Engineer: What surface does this nanobody cover on its target, a winged helix-turn-helix transcriptional regulator from Campylobacterales?

Target: MEKLVQTAKILSDINRVKILGLMQREKELCVCEICDTLKLSQPLVSRHLKQMREADLVETSQSGKWVIYKLKPNNTIDCFLKELQKSIQELPQIISCQKI

Starting nanobody: QVQLQESGGGLVQPGGSLRLSCTASESISSIASVGWYRQISGKERELVARIYIRYDVTDYSDSVKGRFTITRDNTKNTVYLQMNSLKRGDTAVYYCNALVRLRGGSKDIWGQGTQVTVSS

Folding the sequences together gives this model.
Amino acid sequence: MEKLVQTAKILSDINRVKILGLMQREKELCVCEICDTLKLSQPLVSRHLKQMREADLVETSQSGKWVIYKLKPNNTIDCFLKELQKSIQELPQIISCQKI
Amino acid sequence: QVQLQESGGGLVQPGGSLRLSCTASESISSIASVGWYRQISGKERELVARIYIRYDVTDYSDSVKGRFTITRDNTKNTVYLQMNSLKRGDTAVYYCNALVRLRGGSKDIWGQGTQVTVSS
């Protein structure tokens, strides 16, 4: 019961839902791609991703300063993701970071 | 469309080494990530190693850390898997995977696989 409420709170924020949609569509993203694509500040996006990671919705791979986020398999949100899938093409196209 | 060709598989004794190659039909600098997966007979395909091209981030399964190294050569559009200290349990078909960003979403592209057999 408590995990469901925790997950529902995470899903109740439009920006976290947009981040989930981008991850579902693109499979893996770094923070700067999310920031640039959604036009959100890095501190805000990083806080959202931390909350989502703590709720077991995303996982990371890291080397040095780069962190790559991916959806973590999670049965609790399967139905939500199926509904979100219907609208993921409304999300902006990825804007690549200028980091090379 | 990106196409992948694996090579470098074969028969090797326990403790030996092999280097797998995955060559892309297009520049790998434009691909998000490239990974090696393996399918041990009777089991599901599993991640072995992945390199995130733009950021030079690597990720390894626990079973291969310290023995396998994933690297790239952009001039040859090729990603390598150096496999050292091979064990009989490493016997599998090894598949290359590329994550390609396309309009409307990203897509996994798979190679056809190369057999690695570790046997005395």
């Amino acid at each position: 019961m408590e995990k469901l409420v925790q997950t529902a709170k995470i899903l109740s924020d439009i920006n976290r839902v947009k981040i989930l949609g981008l991850m579902q569509r693109e499979k893996e993203l770094c923070v700067c791609e999310i920031c640039d694509t959604l036009k959100l500040s890095q501190p805000l996006v990083s806080r959202h991703l931390k909350q989502m990671r703590e709720a077991d919705l995303v996982e990371t791979s890291q080397s040095g300063k780069w962190v790559i986020y991916k959806l973590k398999p999670n049965n609790t949100i399967d139905c939500f993701l199926k509904e979100l899938q219907k609208s993921i093409q409304e999300l902006p196209q990825i804007i690549s970071c200028q980091k090379i | 469309q990106v196409q992948l060709q694996e090579s470098g598989g074969g028969l090797v004794q326990p403790g030996g080494s092999l280097r797998l190659s995955c060559t892309a039909s297009e520049s790998i600098s434009s691909i998000a990530s490239v990974g090696w997966y393996r399918q041990i007979s009777g089991k599901e395909r599993e991640l072995v190693a992945r390199i995130y091209i733009r950021y030079d981030v690597t990720d390894y399964s626990d079973s291969v850390k310290g023995r396998f190294t994933i690297t790239r050569d952009n001039t040859k559009n090729t990603v390598y898997l150096q496999m050292n200290s091979l064990k009989r349990g490493d016997t599998a078909v090894y598949y290359c995977n590329a994550l390609v960003r396309l309009r409307g979403g990203s897509k996994d592209i798979w190679g056809q696989g190369t057999q690695v057999t570790v046997s005395s």

Analyst: It covers a charged stretch from Arg25 to Glu33, the strands around Ser63, Trp66 and Ile68, and part of the C-terminal region. All structures and outcomes here are computed, not measured. Numbering is sequential along each chain, with no antibody scheme.

Engineer: The first mutant swaps Tyr52 to Arg and Val57 to Thr in CDR2. Tyr52 rests on the target's Glu28 and Ile68 and hydrogen-bonds to Lys70, while Val57 lies along Ser61 to Ser63. Tighter or looser?

Analyst: Tighter, by prediction, so this becomes the parent sequence, the best so far. The pose shifts, Arg52 forms a salt bridge with Glu28, and both new residues hydrogen-bond to Ser63, as does the binder's Asp59. Matching charge and polarity probably helps, though neither swap can be credited alone.

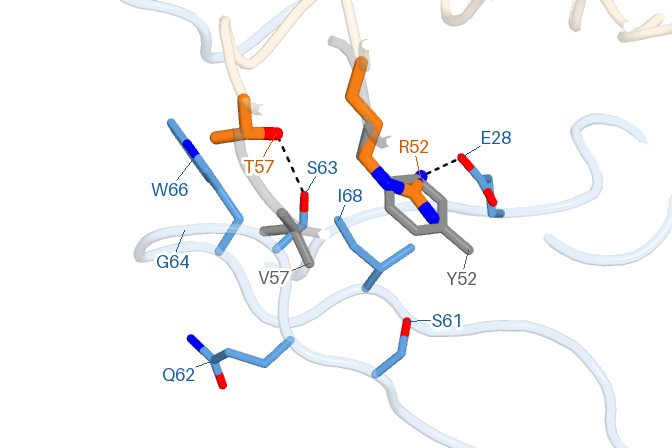
Tyr52 to Arg and Val57 to Thr near Glu28 and Ser63, with old side chains gray, new ones orange and target residues blue. Here and below, any dashes link polar atoms that lie close in one sampled model; the discussion ignores those that don't recur across predictions.

Engineer: In CDR3, the backbones of Arg103 and Gly104 hydrogen-bond to the target's Gln93 and Gln89, respectively. Would Arg103 to Lys with Gly104 to Asp disrupt binding?

Analyst: No, predicted binding looks undisturbed, and the parent sequence stays. Asp104 keeps the bond to Gln89, while Lys103 only grazes the glutamines. Backbone contacts may leave some freedom in the side chains.

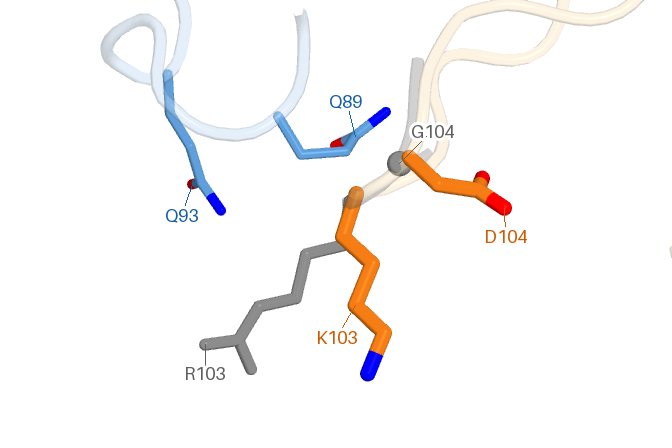
Arg103 to Lys and Gly104 to Asp beside the target's Gln89 and Gln93.

Engineer: Tyr55 in CDR2 lies against the target's Cys30, Glu33, Trp66 and Ile68, hydrogen-bonding to Glu33. Does Tyr55 to Leu push affinity up or down?

Analyst: Up, in the prediction, and the swap is carried forward. Leu55 touches only Trp66, and Glu33 trades its salt bridge with the binder's Arg54 for one with Arg101. A smaller hydrophobic group may let the neighboring loops settle better.

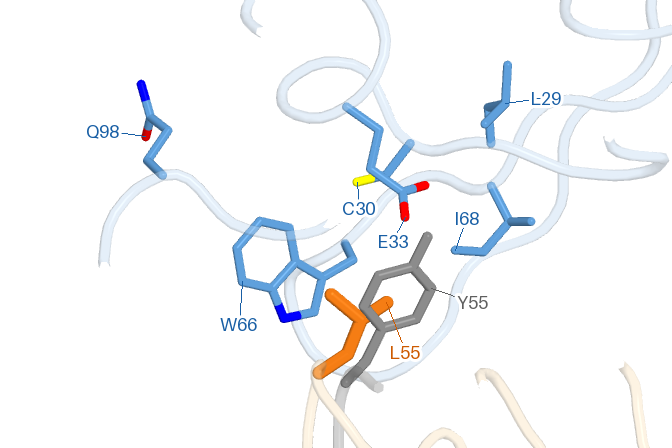
Tyr55 to Leu among the target's Cys30, Glu33, Trp66 and Ile68.

Engineer: Leu55 now leans on Trp66, and the binder's Thr57 hydrogen-bonds to Ser63 and touches Gly64. Is Leu55 to Tyr with Thr57 to Asp beneficial, detrimental or neutral?

Analyst: Strongly detrimental, as modelled, so the parent sequence stands. No reliable complex emerges. The first mutant held a pose with Tyr55, which points to Asp57, perhaps because its charge sits poorly against this uncharged turn.

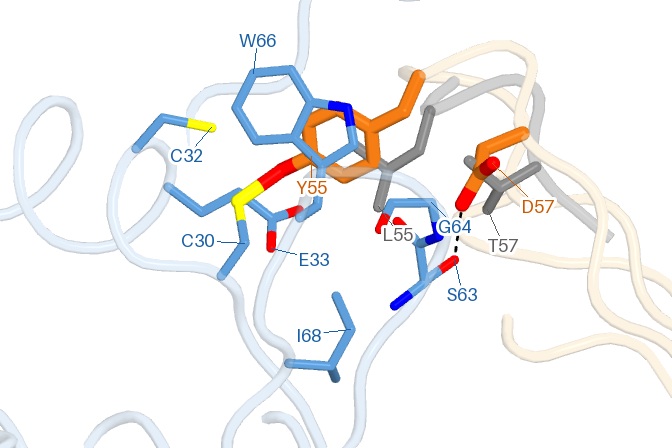
Leu55 to Tyr and Thr57 to Asp near the target's Ser63, Gly64 and Trp66.

Engineer: With the same contacts at stake, does Leu55 to Tyr with Thr57 to Ser bind more tightly or more loosely?

Analyst: Much more loosely, the prediction says, and it is dropped. Tyr55 regains its broad contacts, and Ser57 bonds to Ser63 but loses threonine's packing. The missing methyl group may add to the cost of tyrosine.

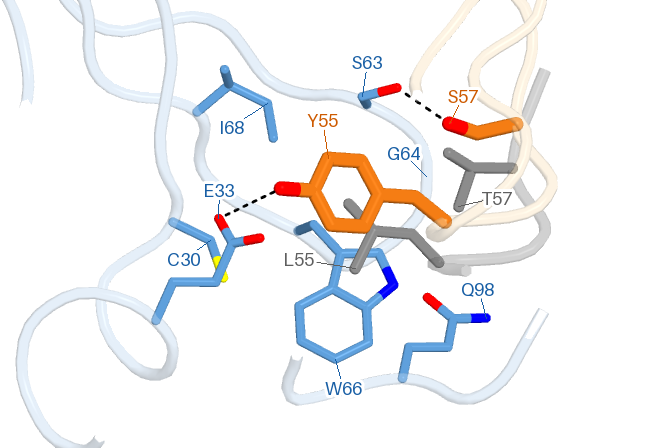
Leu55 to Tyr and Thr57 to Ser near the target's Glu33, Ser63 and Trp66.

Engineer: Ser106 in CDR3 pairs backbones with the target's Arg25 and nestles against Glu26, hydrogen-bonding to it. Would Ser106 to Asn disrupt binding?

Analyst: Yes, predicted binding suffers badly, so serine stays. Asn106 keeps the Arg25 pairing and reaches Lys27, but the binder's Arg101 loses its bonds to the backbone of Glu26 and Glu28. The extra bulk probably displaces the loop.

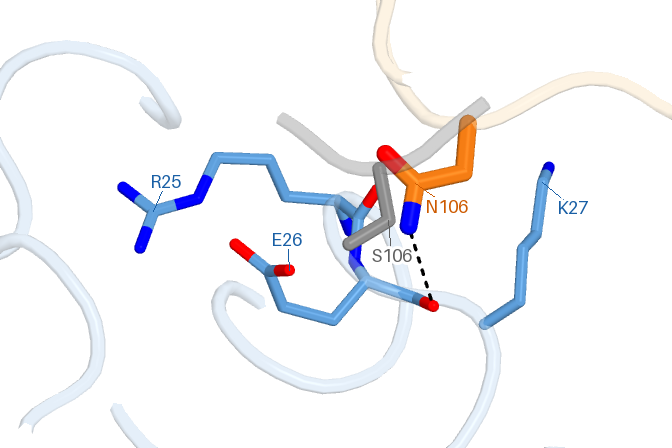
Ser106 to Asn against the target's Arg25, Glu26 and Lys27.

Engineer: Ala32 and Val34 in CDR1 have no lasting contact with the target. Which way does affinity move with Ala32 to Val and Val34 to Ile?

Analyst: Computed affinity rises, and both swaps join the parent sequence. Val32 just brushes the target's Glu28, and Ile34 makes no steady contact. The contacts don't explain the gain, though better packing within the nanobody is possible.

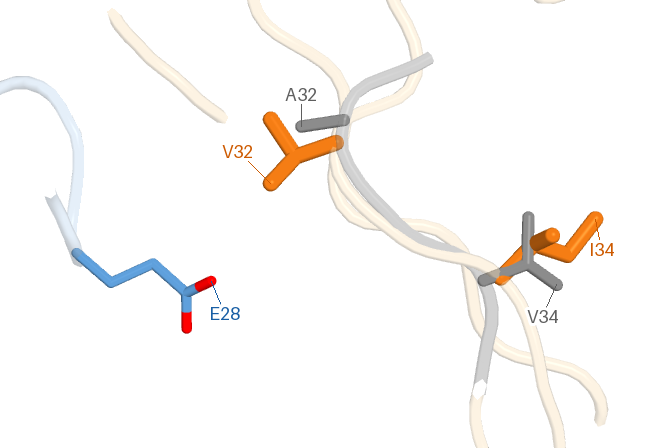
Ala32 to Val and Val34 to Ile, with the target's Glu28.

Engineer: How would you label Leu55 to Phe, at the binder's contact with Trp66?

Analyst: Detrimental, by prediction, so leucine stays. Phe55 spreads over Cys30, Trp66 and Ile68, but the binder's Arg101 loses its bond to the Glu28 backbone. Phenylalanine lacks tyrosine's hydroxyl, so the ring itself seems to be the trouble.

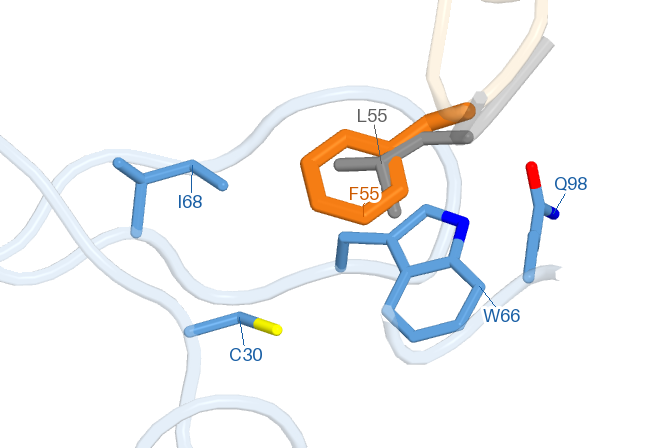
Leu55 to Phe beside the target's Cys30, Trp66 and Ile68.

Engineer: Asp56 in CDR2 forms a salt bridge with the target's Lys99. Is binding tighter or looser with Asp56 to Ser?

Analyst: Neither; it is expected to bind about as well, and the parent sequence is unchanged. Ser56 has no stable contact. A bridge so near the target's chain end may be too exposed or mobile to contribute much.

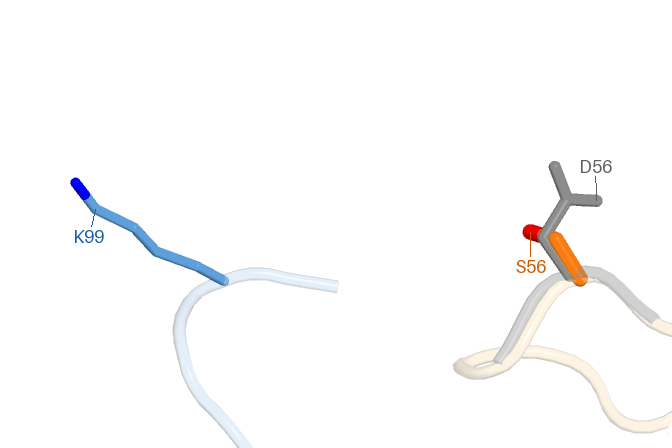
Asp56 to Ser near the target's Lys99.

Engineer: In CDR3, Leu99 rests on the target's Glu28. Arg101 bridges Glu26 and Glu33, bonds to the Glu28 backbone and touches Ile94. Would Leu99 to Ile with Arg101 to Thr disrupt binding?

Analyst: Yes, severely in the model, and the pair is discarded. No dependable pose appears. Threonine has neither the charge nor the reach to span those glutamates, a likely cause, although Ile99 may contribute.

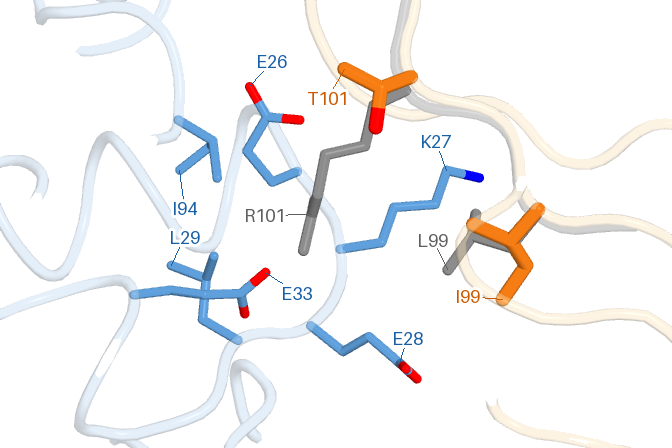
Leu99 to Ile and Arg101 to Thr, overlaid on the parent pose near the target's Glu26, Glu28 and Glu33.

Engineer: The binder's Val32 skims Glu28, and its Ser106 holds Arg25 and Glu26. Does Val32 to Ile with Ser106 to Lys raise or lower affinity?

Analyst: It lowers predicted affinity sharply, so neither is kept. The binder's placement becomes uncertain. Lysine might seem to suit Glu26, but it is probably too long for serine's place; the effect of Ile32 can't be separated.

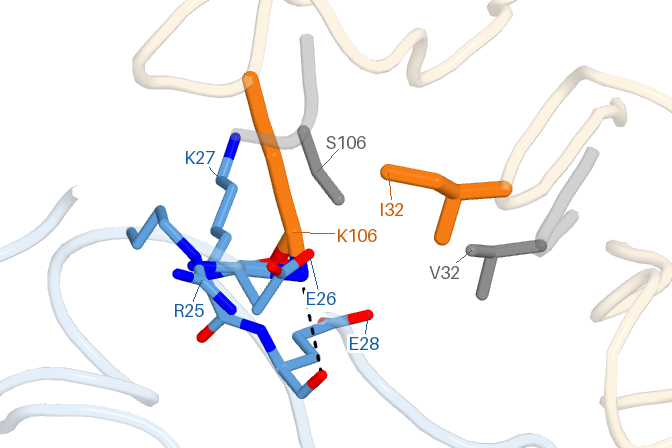
Val32 to Ile and Ser106 to Lys along the target's Arg25 to Glu28.

Engineer: What label fits Ser106 to Tyr alone, at that same contact with Arg25 and Glu26?

Analyst: Highly detrimental, as computed, and serine remains. Again there is no trustworthy pose. Asparagine, lysine and tyrosine all exceed serine in size, suggesting little room where the backbones meet.

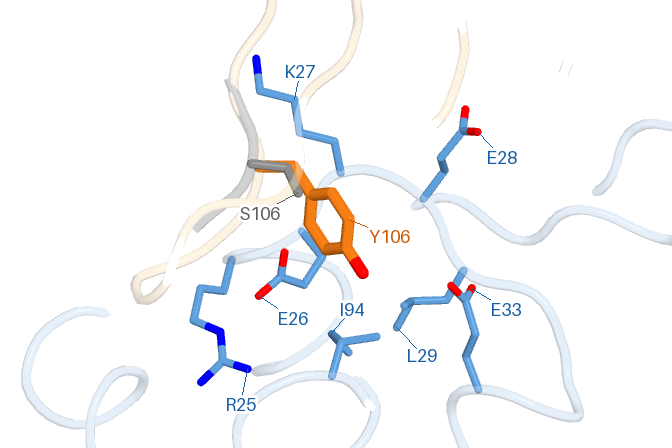
Ser106 to Tyr, overlaid on the parent pose near the target's Arg25, Glu26 and Lys27.

Engineer: The binder's Arg52 bridges Glu28 and touches Ile68, and both it and Thr57 hydrogen-bond to Ser63. Tighter or looser with Arg52 to Tyr and Thr57 to Ala?

Analyst: Looser, the model says, so the parent sequence holds. Tyr52 hydrogen-bonds to Glu28, and the binder's Arg50 takes over the salt bridge. Both new residues touch Ser63 without bonding to it, and the binder's Asp59 loses its bond too. Losing that polar network plausibly explains the decline.

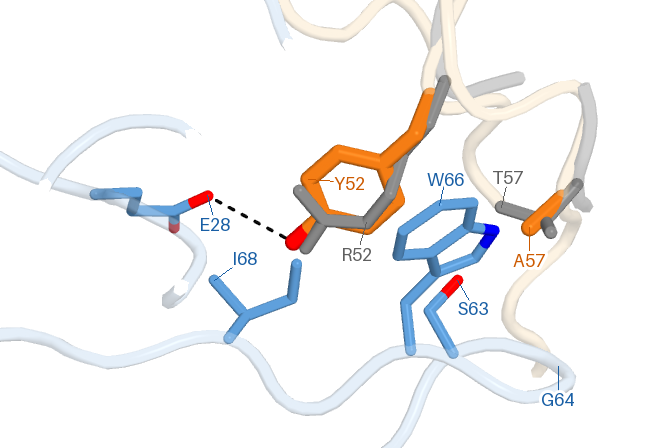
Arg52 to Tyr and Thr57 to Ala near the target's Glu28 and Ser63.

Engineer: In CDR3, Arg101 spans the target's Glu26 and Glu33, while Gly105 hardly reaches Arg25 and Glu26. Is Arg101 to Asn with Gly105 to Ile disruptive?

Analyst: Yes, predicted binding falls steeply, and both are left behind. No convincing complex forms. Neutral asparagine cannot replace the salt bridges, and isoleucine may restrict a loop that glycine lets bend.

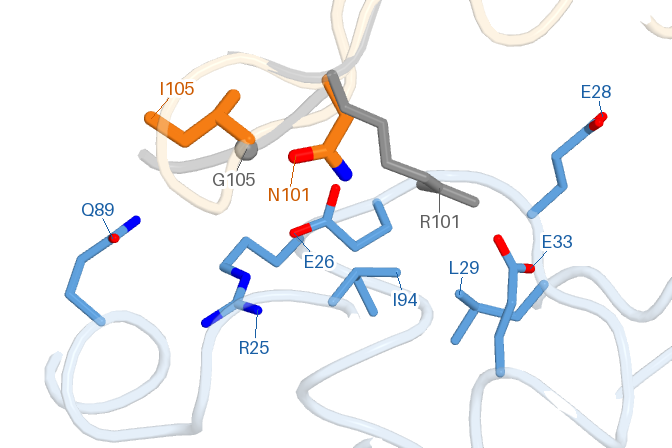
Arg101 to Asn and Gly105 to Ile, overlaid on the parent pose near the target's Arg25, Glu26 and Glu33.

Engineer: The binder's Leu55 sits on Trp66, and its Thr57 on Ser63 and Gly64. Up or down for Leu55 to Tyr with Thr57 to Phe?

Analyst: Far down, by prediction, so the parent sequence stays. Tyr55 makes broad contacts, and Phe57 covers Ser63 and Gly64, but neither it nor the binder's Asp59 bonds to Ser63. Added bulk apparently cannot replace the polar fit.

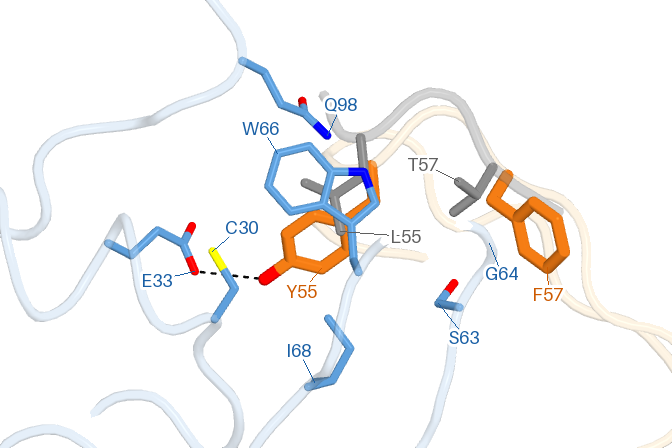
Leu55 to Tyr and Thr57 to Phe near the target's Ser63, Gly64 and Trp66.

Engineer: The binder's Arg52 pairs with Glu28, and its Arg101 with Glu26 and Glu33. Is Arg52 to Tyr with Arg101 to Tyr beneficial, detrimental or neutral?

Analyst: Very detrimental in the prediction, and both arginines stay. The pose cannot be settled. Tyr52 allowed a pose in other designs, which casts suspicion on losing Arg101 from the acidic patch.

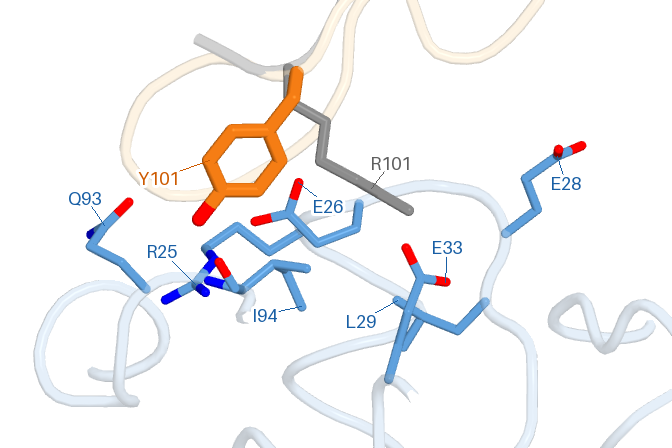
Arg101 to Tyr, overlaid on the parent pose near the target's Glu26, Glu28 and Glu33.

Engineer: Does Leu55 to Phe with Gly105 to Ile tighten or loosen binding? The leucine contacts Trp66, and the glycine sits at the edge of Arg25 and Glu26.

Analyst: Modelled binding is much looser, and the mutant is set aside. The pose shifts, with Phe55 touching more of the target and Ile105 very little. The binder's Arg52 and Arg101 lose hydrogen bonds to Ser63 and the Glu28 backbone, respectively. Phe55 alone costs less, so Ile105 probably adds strain.

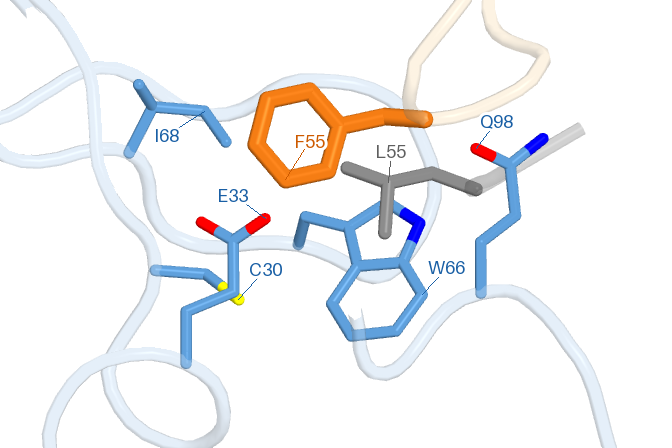
Leu55 to Phe among the target's Cys30, Glu33, Trp66 and Ile68.

Engineer: Arg54 in CDR2 lies against the target's Ser96. Would Arg54 to Val disrupt binding?

Analyst: No, predicted binding is about the same, and the parent sequence is retained. Val54 only skirts Ser96, Cys97 and Lys99, and the binder's Arg101 gains a bond to the Glu26 backbone. This arginine appears dispensable.

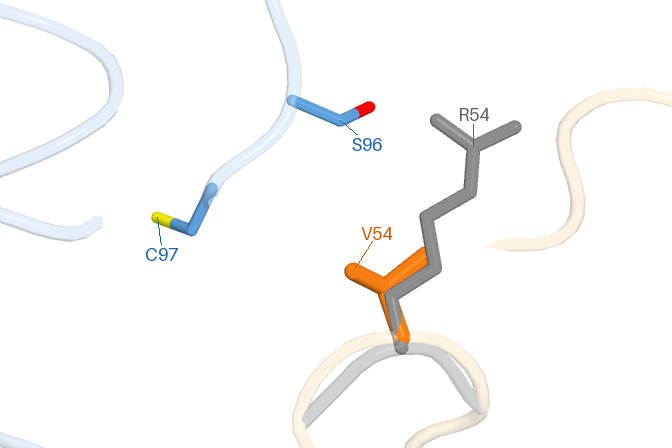
Arg54 to Val beside the target's Ser96 and Cys97.

Engineer: Which design is best overall?

Analyst: The one carrying Ala32 to Val, Val34 to Ile, Tyr52 to Arg, Tyr55 to Leu and Val57 to Thr. It is predicted to bind far better than the start, with moderate confidence in its interface.

Final nanobody: QVQLQESGGGLVQPGGSLRLSCTASESISSIVSIGWYRQISGKERELVARIRIRLDTTDYSDSVKGRFTITRDNTKNTVYLQMNSLKRGDTAVYYCNALVRLRGGSKDIWGQGTQVTVSS

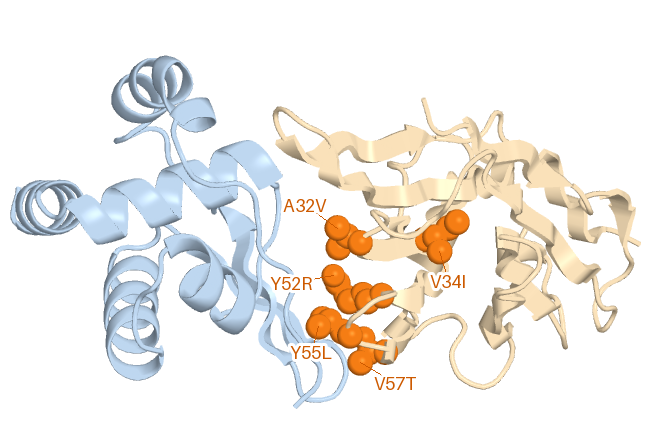
The whole final complex, with the target pale blue, the binder pale orange and side chains that differ from the start as orange spheres.

Engineer: So what does this target want from a binder?

Analyst: The predictions favor arginines at binder positions 52 and 101, facing the target's Glu28 and its Glu26 and Glu33, although neither is tested alone. They favor a small polar threonine at 57 against Ser63, leucine at 55 against Trp66, and a compact serine at 106 beside Arg25 and Glu26. Val32 and Ile34 help as a pair, for unclear reasons, while binder positions 54, 56, 103 and 104 tolerate the swaps tried.

They disfavor aromatic rings at 55, aspartate at 57, larger side chains at 106 and probably 105, and giving up Arg101. Extra contacts seem worth little here if they disturb the binder's hold on the glutamates and Ser63.